# Mutating a minibinder against riboflavin synthase

The target is bacterial riboflavin synthase.

Target sequence: MFTGIVQGLGEVLAVDQRAPDFRSHTVRLPKGADADLRVGASVAHNGCCLTITRVHENGVADFDLMGETLAKTNLGTLQPGDKVNIERAARFGDEIGGHSMSGHITATAEISRIETHGLNRTVWFRLPENLKGYVFSKGFIGLDGCSLTIGTVSDSEFNVHLIPETLSRTLFGSRRAGERVNVEIDPQTQVIVDTVARILAEKDNA

Starting minibinder: SETKQEVKRRIRRLIEKIQDKINRGEASEEVTEEFWEILKELAEALINGASLAELKKFERKLEKLLKRR

Predicted complex (target, then binder):
Amino acid sequence: MFTGIVQGLGEVLAVDQRAPDFRSHTVRLPKGADADLRVGASVAHNGCCLTITRVHENGVADFDLMGETLAKTNLGTLQPGDKVNIERAARFGDEIGGHSMSGHITATAEISRIETHGLNRTVWFRLPENLKGYVFSKGFIGLDGCSLTIGTVSDSEFNVHLIPETLSRTLFGSRRAGERVNVEIDPQTQVIVDTVARILAEKDNA
Amino acid sequence: SETKQEVKRRIRRLIEKIQDKINRGEASEEVTEEFWEILKELAEALINGASLAELKKFERKLEKLLKRR
């Protein structure tokens, strides 16, 4: 369970492409998210749930990335020196600040443009065809693991409005047009839309 | 007589039209919020084996919503 409140930026220290569909990352977790690391613990990387496979000293851990993760997320393009949004899995009794997020990425979306408004930014994304039924104004969305409220939605684009705290704690402070961002559709929205679509498409042979 | 399949097909088309309207920014916040409430209720009704009468009730709700700004 994740909340979409990024705890800070991790640094990719090493990448091991072990097979075309199997990649391992060594990541230094940010201060505040680097305590009490254990093999088997879940950590979100740009909103994608990964499991610790090995613990090193100084807040460093290894993670394995499998074929579907590599196909559906921006994680397969990471190189040593790159930064990644980090959130530790919520503990029992933790305060939940964002919305409930699974850590399962639906797709990536391209940033089409960024508008700066003083200390704030509006980031526009091209709306992937397969997400059009799940993105609506004032709904929730996960973007690189950040819980955000959707602003404007058009046939081809949607935006979010980012405040300085989000820009300082996450990759959004340095994102540029043309980059791809991991998207998690709000699980409640996904269940509702998928259930209605599935049942309405079923033949009634009774 | 009218079948559940025929009504379900019309409901699907109404949902698509309303969603397109919302995505184009042509629907108010109130319409958008009401749309999602109707979808939640419809999902529950469909799971529980909605009757033809229930499906027609949802169709009328969606037709009315599509006409609002």
């Amino acid at each position: 369970m994740f909340t979409g409140i990024v705890q800070g930026l991790g640094e990719v220290l090493a990448v091991d492409q072990r097979a075309p569909d199997f990649r391992s990352h060594t990541v230094r977790l940010p201060k505040g998210a680097d305590a009490d690391l254990r093999v088997g613990a879940s950590v979100a990387h740009n909103g994608c749930c990964l499991t610790i496979t090995r613990v090193h000293e100084n807040g460093v851990a290894d993670f394995d990335l499998m074929g579907e993760t590599l196909a559906k997320t921006n994680l397969g393009t990471l190189q040593p020196g790159d930064k990644v949004n980090i959130e530790r899995a919520a503990r029992f009794g933790d305060e939940i600040g964002g919305h409930s997020m699974s850590g399962h990425i639906t797709a990536t979306a391209e940033i089409s443009r960024i508008e700066t408004h003083g200390l704030n930014r509006t980031v526009w994304f091209r709306l992937p065809e397969n997400l059009k039924g799940y993105v609506f104004s004032k709904g929730f969305i996960g973007l690189d693991g950040c819980s955000l409220t959707i602003g404007t939605v058009s046939d081809s684009e949607f935006n979010v409005h980012l405040i300085p705290e989000t820009l300082s704690r996450t990759l959004f402070g340095s994102r540029r047009a043309g980059e791809r961002v991991n998207v998690e559709i709000d699980p409640q929205t996904q269940v509702i839309v998928d259930t209605v679509a599935r049942i309405l498409a079923e033949k009634d042979n009774a | 007589s009218e079948t559940k399949q025929e009504v379900k097909r019309r409901i699907r088309r109404l949902i698509e039209k309303i969603q397109d309207k919302i995505n184009r920014g042509e629907a108010s916040e109130e319409v958008t919020e009401e749309f999602w409430e109707i979808l939640k209720e419809l999902a529950e009704a469909l799971i529980n084996g909605a009757s033809l009468a229930e499906l027609k009730k949802f169709e009328r709700k969606l037709e009315k919503l599509l006409k609002r700004r």

Every structure here is computed, and every statement about binding is inferred from those structures rather than measured.

1. Do N23H and K40Q disrupt the binder's association with the target? In the binder's first helix, Asn23 rests against the target's Val153 and shares a backbone hydrogen bond with Ser154; in its second, Lys40 meets the target's Ile192. Prediction: No, association is strongly promoted, and this variant becomes the running best. His23 contacts the target's Leu127, Lys132 and Val153, hydrogen-bonds to the Lys132 backbone, and pairs its own backbone with Asp155 and Ser156. Gln40 stays on Ile192, and the binder's Asp20 gains a salt bridge to the target's Lys132. Histidine's ring, which can both pack and hydrogen-bond, is a plausible reason, though neither mutation is tested alone.

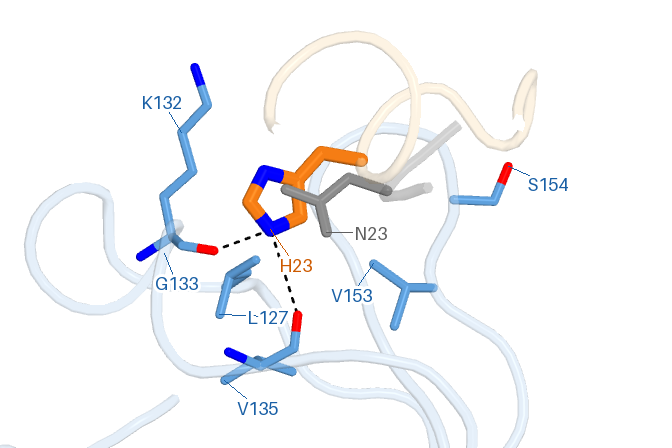
N23H, with the old side chain in gray, the new one in orange, and target residues including Leu127, Lys132 and Val153 in blue. Only one of the repeated predictions is pictured each time, with dashes for its possible hydrogen bonds; the text follows the consensus of the predictions, so the two can differ.

2. How is the thermodynamic favourability of binding affected by W36F? The binder's Trp36, in the second helix, lies against the target's Phe136 and Thr189. Prediction: It goes down, and the running best is unchanged. Phe36 keeps the Phe136 contact but no longer reaches Thr189. In this setting, the smaller ring probably covers less of the target's surface.

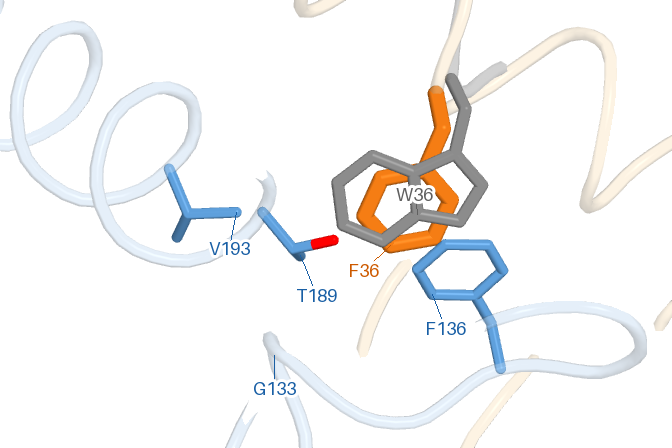
W36F beside the target's Phe136, Thr189 and Val193.

3. How would binding shift if the binder took on Q5R? Gln5, early in the first helix, makes a backbone hydrogen bond with the target's Asp204. Prediction: It would likely weaken, so the mutation is dropped. Arg5 only grazes Asp204, and the binder's Leu42 loses contact with the target's Val196. Opposite charges look like a natural match, but no salt bridge forms here to offset those losses.

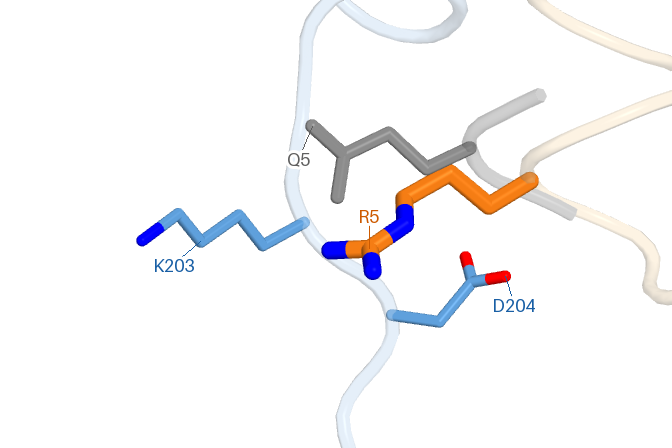
Q5R near the target's Lys203 and Asp204.

4. Do K8L and L39F disrupt association? In the first helix, the binder's Lys8 leans on the target's Leu200 and forms a salt bridge with Asp204. Its Leu39, in the second, just brushes the target's Ile192 and Val196. Prediction: Yes, association is severely disrupted, and both are discarded. The variant has no reliable placement on the target. Leucine cannot make the salt bridge, and phenylalanine may crowd the interface, but either could be responsible.

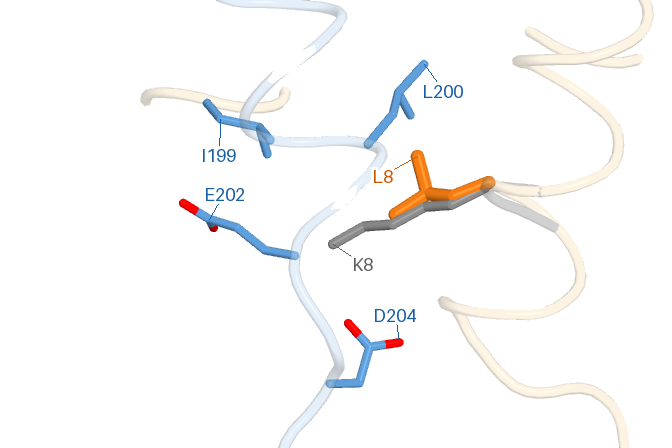
K8L, laid onto the earlier design's pose, near the target's Leu200 and Asp204.

5. What do W36V and A43I do to the thermodynamic favourability of binding? Both sit in the binder's second helix, where Trp36 covers the target's Phe136 and Thr189, and Ala43 lightly touches its Ile192, Thr195 and Val196. Prediction: It goes down sharply, and the running best stands. No dependable bound arrangement emerges. Valine may leave a gap where the aromatic ring was, while isoleucine may overfill alanine's space. Both also branch close to the backbone, which helices tend to disfavour.

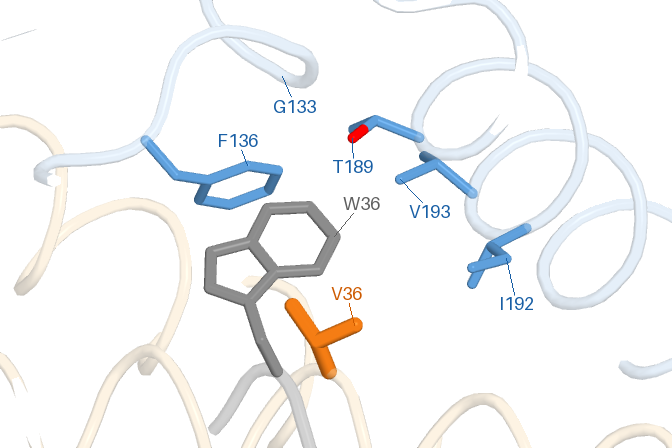
W36V beside the target's Phe136, Thr189 and Ile192.

6. How would binding shift with K8M, Q19E and G25V? The binder's Lys8 contacts the target's Leu200 and Asp204. Its Gln19, also in the first helix, skims the target's Gly133, and its loop residue Gly25 skims Val153 and Ser154. Prediction: It would likely weaken a great deal, so none is kept. The binder's position becomes uncertain. Methionine gives up lysine's charge, glutamate adds a negative one, and valine may strain a turn suited to glycine; their effects cannot be separated.

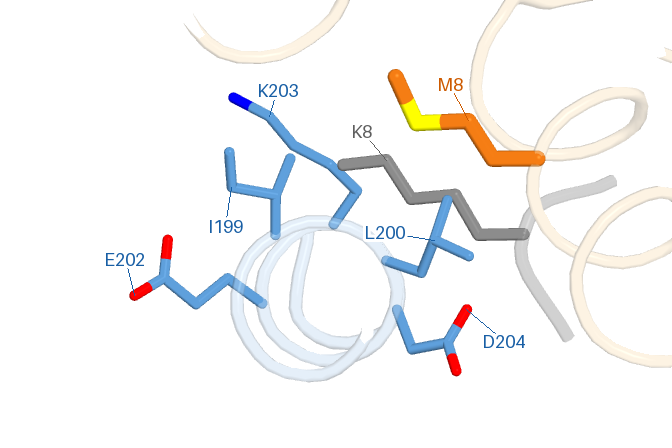
K8M near the target's Leu200, Lys203 and Asp204.

7. Do R12H and Q40Y disrupt association? The binder's Arg12, in the first helix, makes only glancing contact with the target's Leu200 and Ala201, while its Gln40 rests on the target's Ile192. Prediction: Yes, association is badly disrupted, and the variant is set aside. There is no trustworthy pose to inspect. Tyrosine could be too bulky beside Ile192, but losing the arginine could equally account for the result.

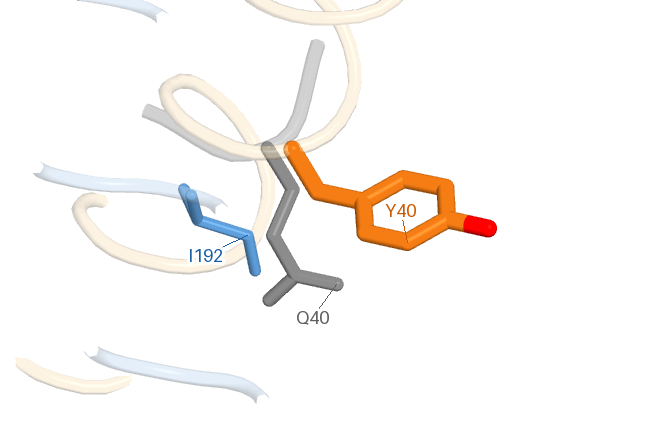
Q40Y next to the target's Ile192.

8. How is the thermodynamic favourability of binding affected by R12V alone? The binder's Arg12 sits at the fringe of the interface, hardly meeting the target's Leu200 and Ala201. Prediction: It goes down steeply, and Arg12 stays. The variant finds no convincing pose, which such faint contacts do not explain. Arginine may help through its charge or by supporting the helix, and either would also fit the variant containing R12H.

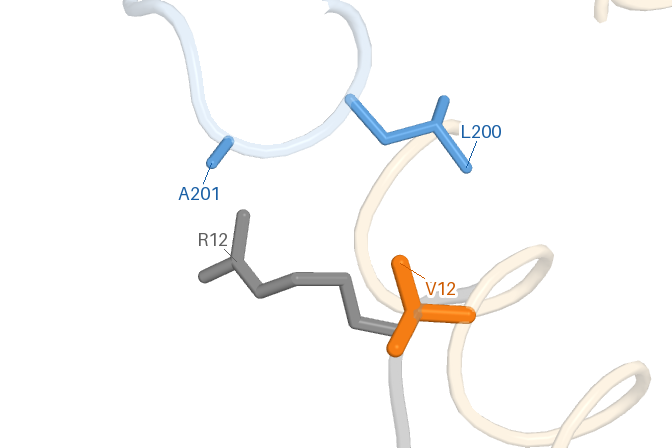
R12V near the target's Leu200 and Ala201.

9. How would binding shift if the binder took on K4R, E29S and Q40L? Lys4, in the first helix, grazes the target's Asp204. In the second, Glu29 forms a salt bridge with the target's Lys138, and Gln40 contacts its Ile192. Prediction: It would likely weaken greatly, and all three are dropped. The complex cannot be modelled with confidence. Serine gives up both the charge and the reach of glutamate, one possible cause among three simultaneous changes.

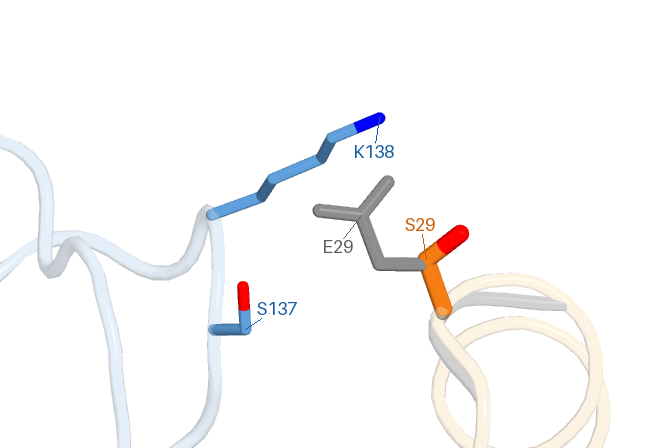
E29S, laid onto the earlier design's pose, near the target's Ser137 and Lys138.

10. Does T32S disrupt association? The binder's Thr32, in the second helix, presses against the target's Phe136. Prediction: No, association is promoted, making this the running best. Ser32 hydrogen-bonds to the backbone of the target's Ser137. The binder's Ile22 now meets the target's Val153, and its Glu29 trades the Lys138 salt bridge for a hydrogen bond to the target's Thr152. The Asp20 salt bridge and His23's contact with Leu127 also disappear. Removing a methyl group may let the helix settle into a better fit, outweighing those losses.

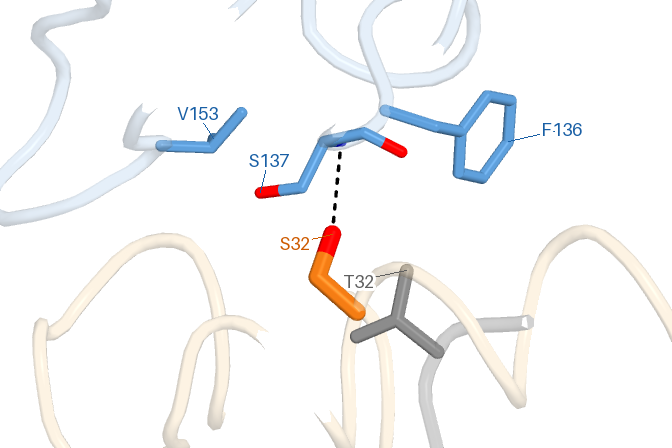
T32S beside the target's Phe136, Ser137 and Val153.

11. How is the thermodynamic favourability of binding affected by K8Q, L39M and A43L? The binder's Lys8 lies on the target's Leu200, its Leu39 on Phe136, and its Ala43 just within reach of Ile192 and Val196. Prediction: It goes down considerably, so the running best remains. Gln8 keeps Leu200, Met39 switches to Val196, and Leu43 contacts Ile192, Thr195 and Val196. The binder's Arg12 gains a salt bridge to the target's Asp204. However, the binder's Ile11 and Ile47 lose the target's Leu200 and Thr195 respectively, and His23 loses its hydrogen bond to Lys132. Extra bulk at 43 may lever other contacts apart, though it is not isolated here.

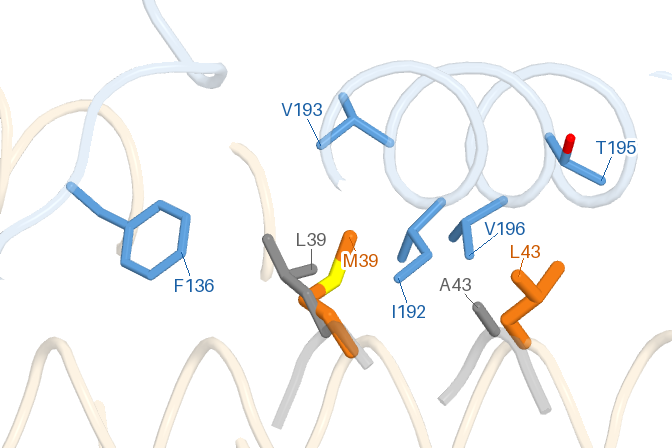
A43L and L39M among the target's Phe136, Ile192, Thr195 and Val196.

12. How would binding shift with S32R? The binder's Ser32 hydrogen-bonds to the backbone of the target's Ser137. Prediction: It would likely weaken substantially, and serine is retained. Arg32 instead reaches the target's Val153, touching it and hydrogen-bonding to its backbone. Despite some gains elsewhere, the binder's Ile22, His23 and Glu29 lose interactions with the target's Val153, Ser156 and Thr152, respectively. The long side chain seems to displace its neighbours.

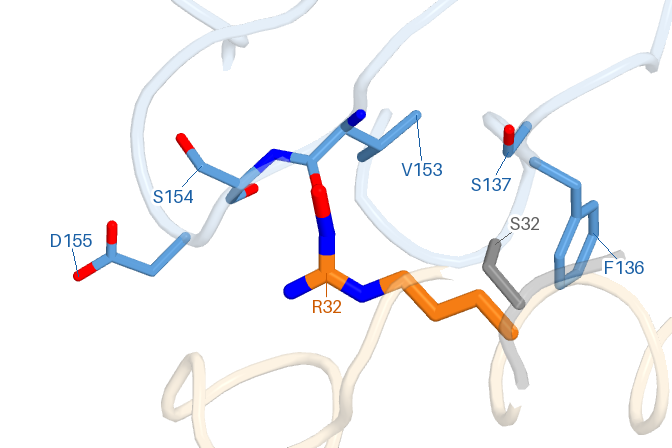
S32R near the target's Ser137, Val153 and Ser154.

13. Does W36F disrupt association now that the binder carries Ser32? Here Trp36 contacts the target's Phe136, Thr189 and Ile192. Prediction: No, association is promoted, and the variant becomes the running best. Phe36 keeps all three partners, so the contacts alone do not explain the gain. The same mutation lost Thr189 and fared worse alongside Thr32. Serine, one helical turn away, may position the helix so that the smaller ring fits well.

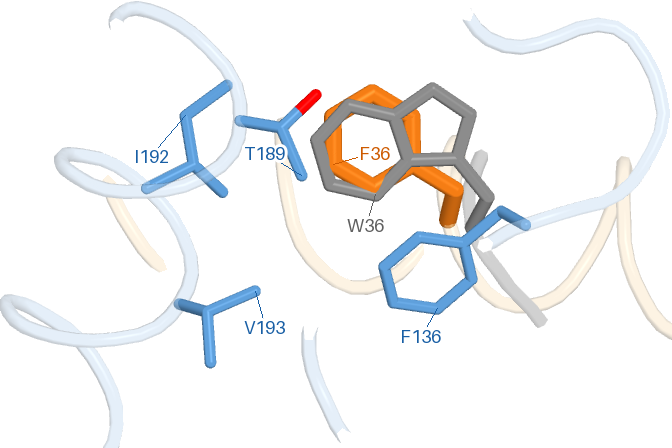
W36F among the target's Phe136, Thr189, Ile192 and Val193.

14. What happens to the thermodynamic favourability of binding with H23K, R24K and G25K? The binder's His23 touches and hydrogen-bonds to the target's Lys132, and pairs backbones with Asp155 and Ser156. Its Arg24 brushes the target's Asp155, and its Gly25 brushes Ser154 and Asp155. Prediction: It goes down dramatically, and none is carried forward. No credible pose remains. Losing the histidine ring, adding positive charge near the target's Lys132 and replacing the loop glycine could each contribute.

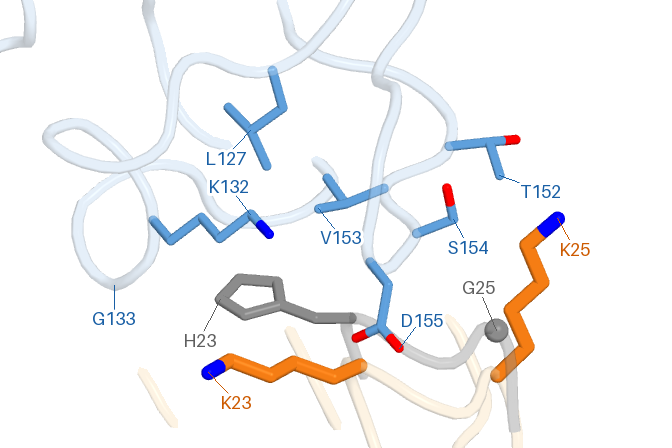
H23K and G25K near the target's Lys132, Ser154 and Asp155.

15. How would binding shift if the binder took on Q5R, E29D and F35L? Gln5 now touches the target's Lys203. In the second helix, Glu29 contacts the target's Ser137 and hydrogen-bonds to its Thr152, while Phe35 rests on the target's Phe136. Prediction: It would probably strengthen, and all three join the running best. Asp29 hydrogen-bonds to both Ser137 and Thr152, Leu35 keeps Phe136, and Arg5 scarcely reaches the target's Asp204. The shorter acid may sit better between the two polar residues, but no variant isolates it. Q5R fared worse alone earlier, so it may simply be a passenger.

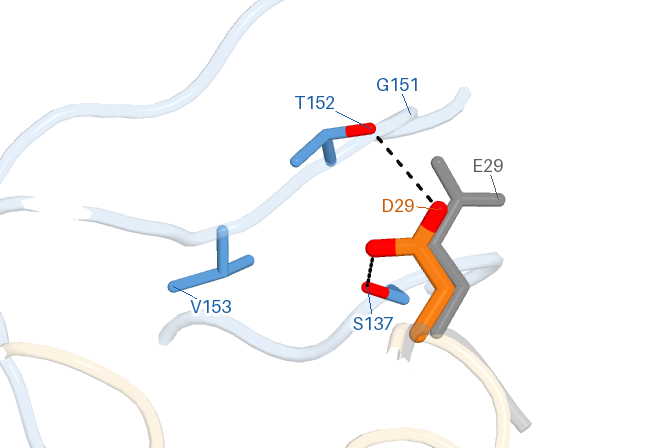
E29D beside the target's Ser137 and Thr152.

16. Does S32Q disrupt association? The binder's Ser32 still hydrogen-bonds to the backbone of the target's Ser137. Prediction: Yes, association is disrupted, and serine stays. Gln32 preserves that bond and adds packing against Ser137, but the binder's Asp29 loses its hold on the target's Thr152. As with arginine, a longer side chain appears to cost its neighbours more than it gains.

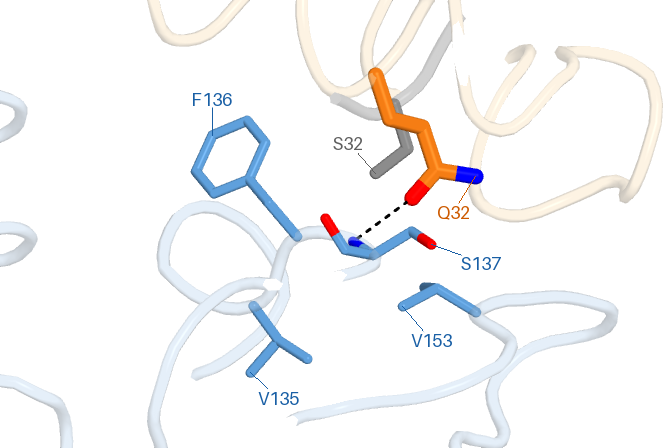
S32Q near the target's Phe136, Ser137 and Val153.

The overall best is variant 15, carrying Q5R, N23H, E29D, T32S, F35L, W36F and K40Q. Its interface is modelled with confidence, and it is predicted to bind far better than the starting design.

Final minibinder: SETKREVKRRIRRLIEKIQDKIHRGEASDEVSEELFEILQELAEALINGASLAELKKFERKLEKLLKRR

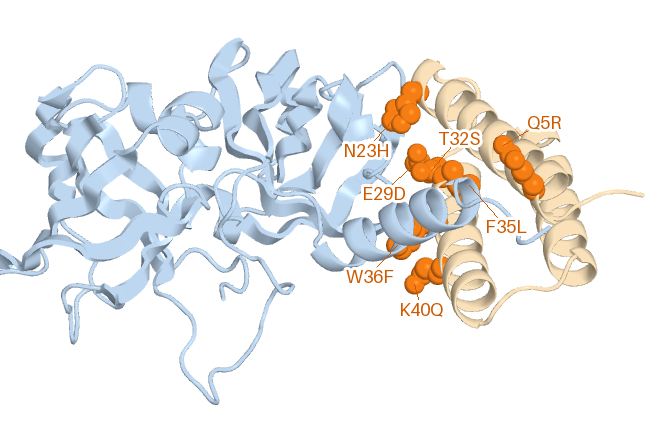
The final complex, with the target in pale blue, the binder in pale orange, and side chains that differ from the start as orange spheres.

So what does this target want? The predictions favour a polar anchor beside a long nonpolar surface. The anchor uses the binder's His23 at the target's Lys132, Asp155 and Ser156, a short acid at binder position 29 for Ser137 and Thr152, and a small serine at 32 for the Ser137 backbone. Of these, only the serine is tested by itself.

On the nonpolar side, the predictions favour an aromatic ring at binder position 36, specifically phenylalanine once Ser32 is present, with leucines at 35 and 39 joining it around the target's Phe136. The binder's Gln40 covers the target's Ile192. Its Ile11, Leu42, Leu46 and Ile47, along with Lys8, cover the target's Thr195, Val196, Ile199 and Leu200, and its Ile22 meets Val153.

The predictions argue against long side chains at binder position 32 and against replacing Arg12, despite its faint contacts. More tentatively, since these changes come only in combinations, they favour keeping Lys8, Gly25 and a small Ala43.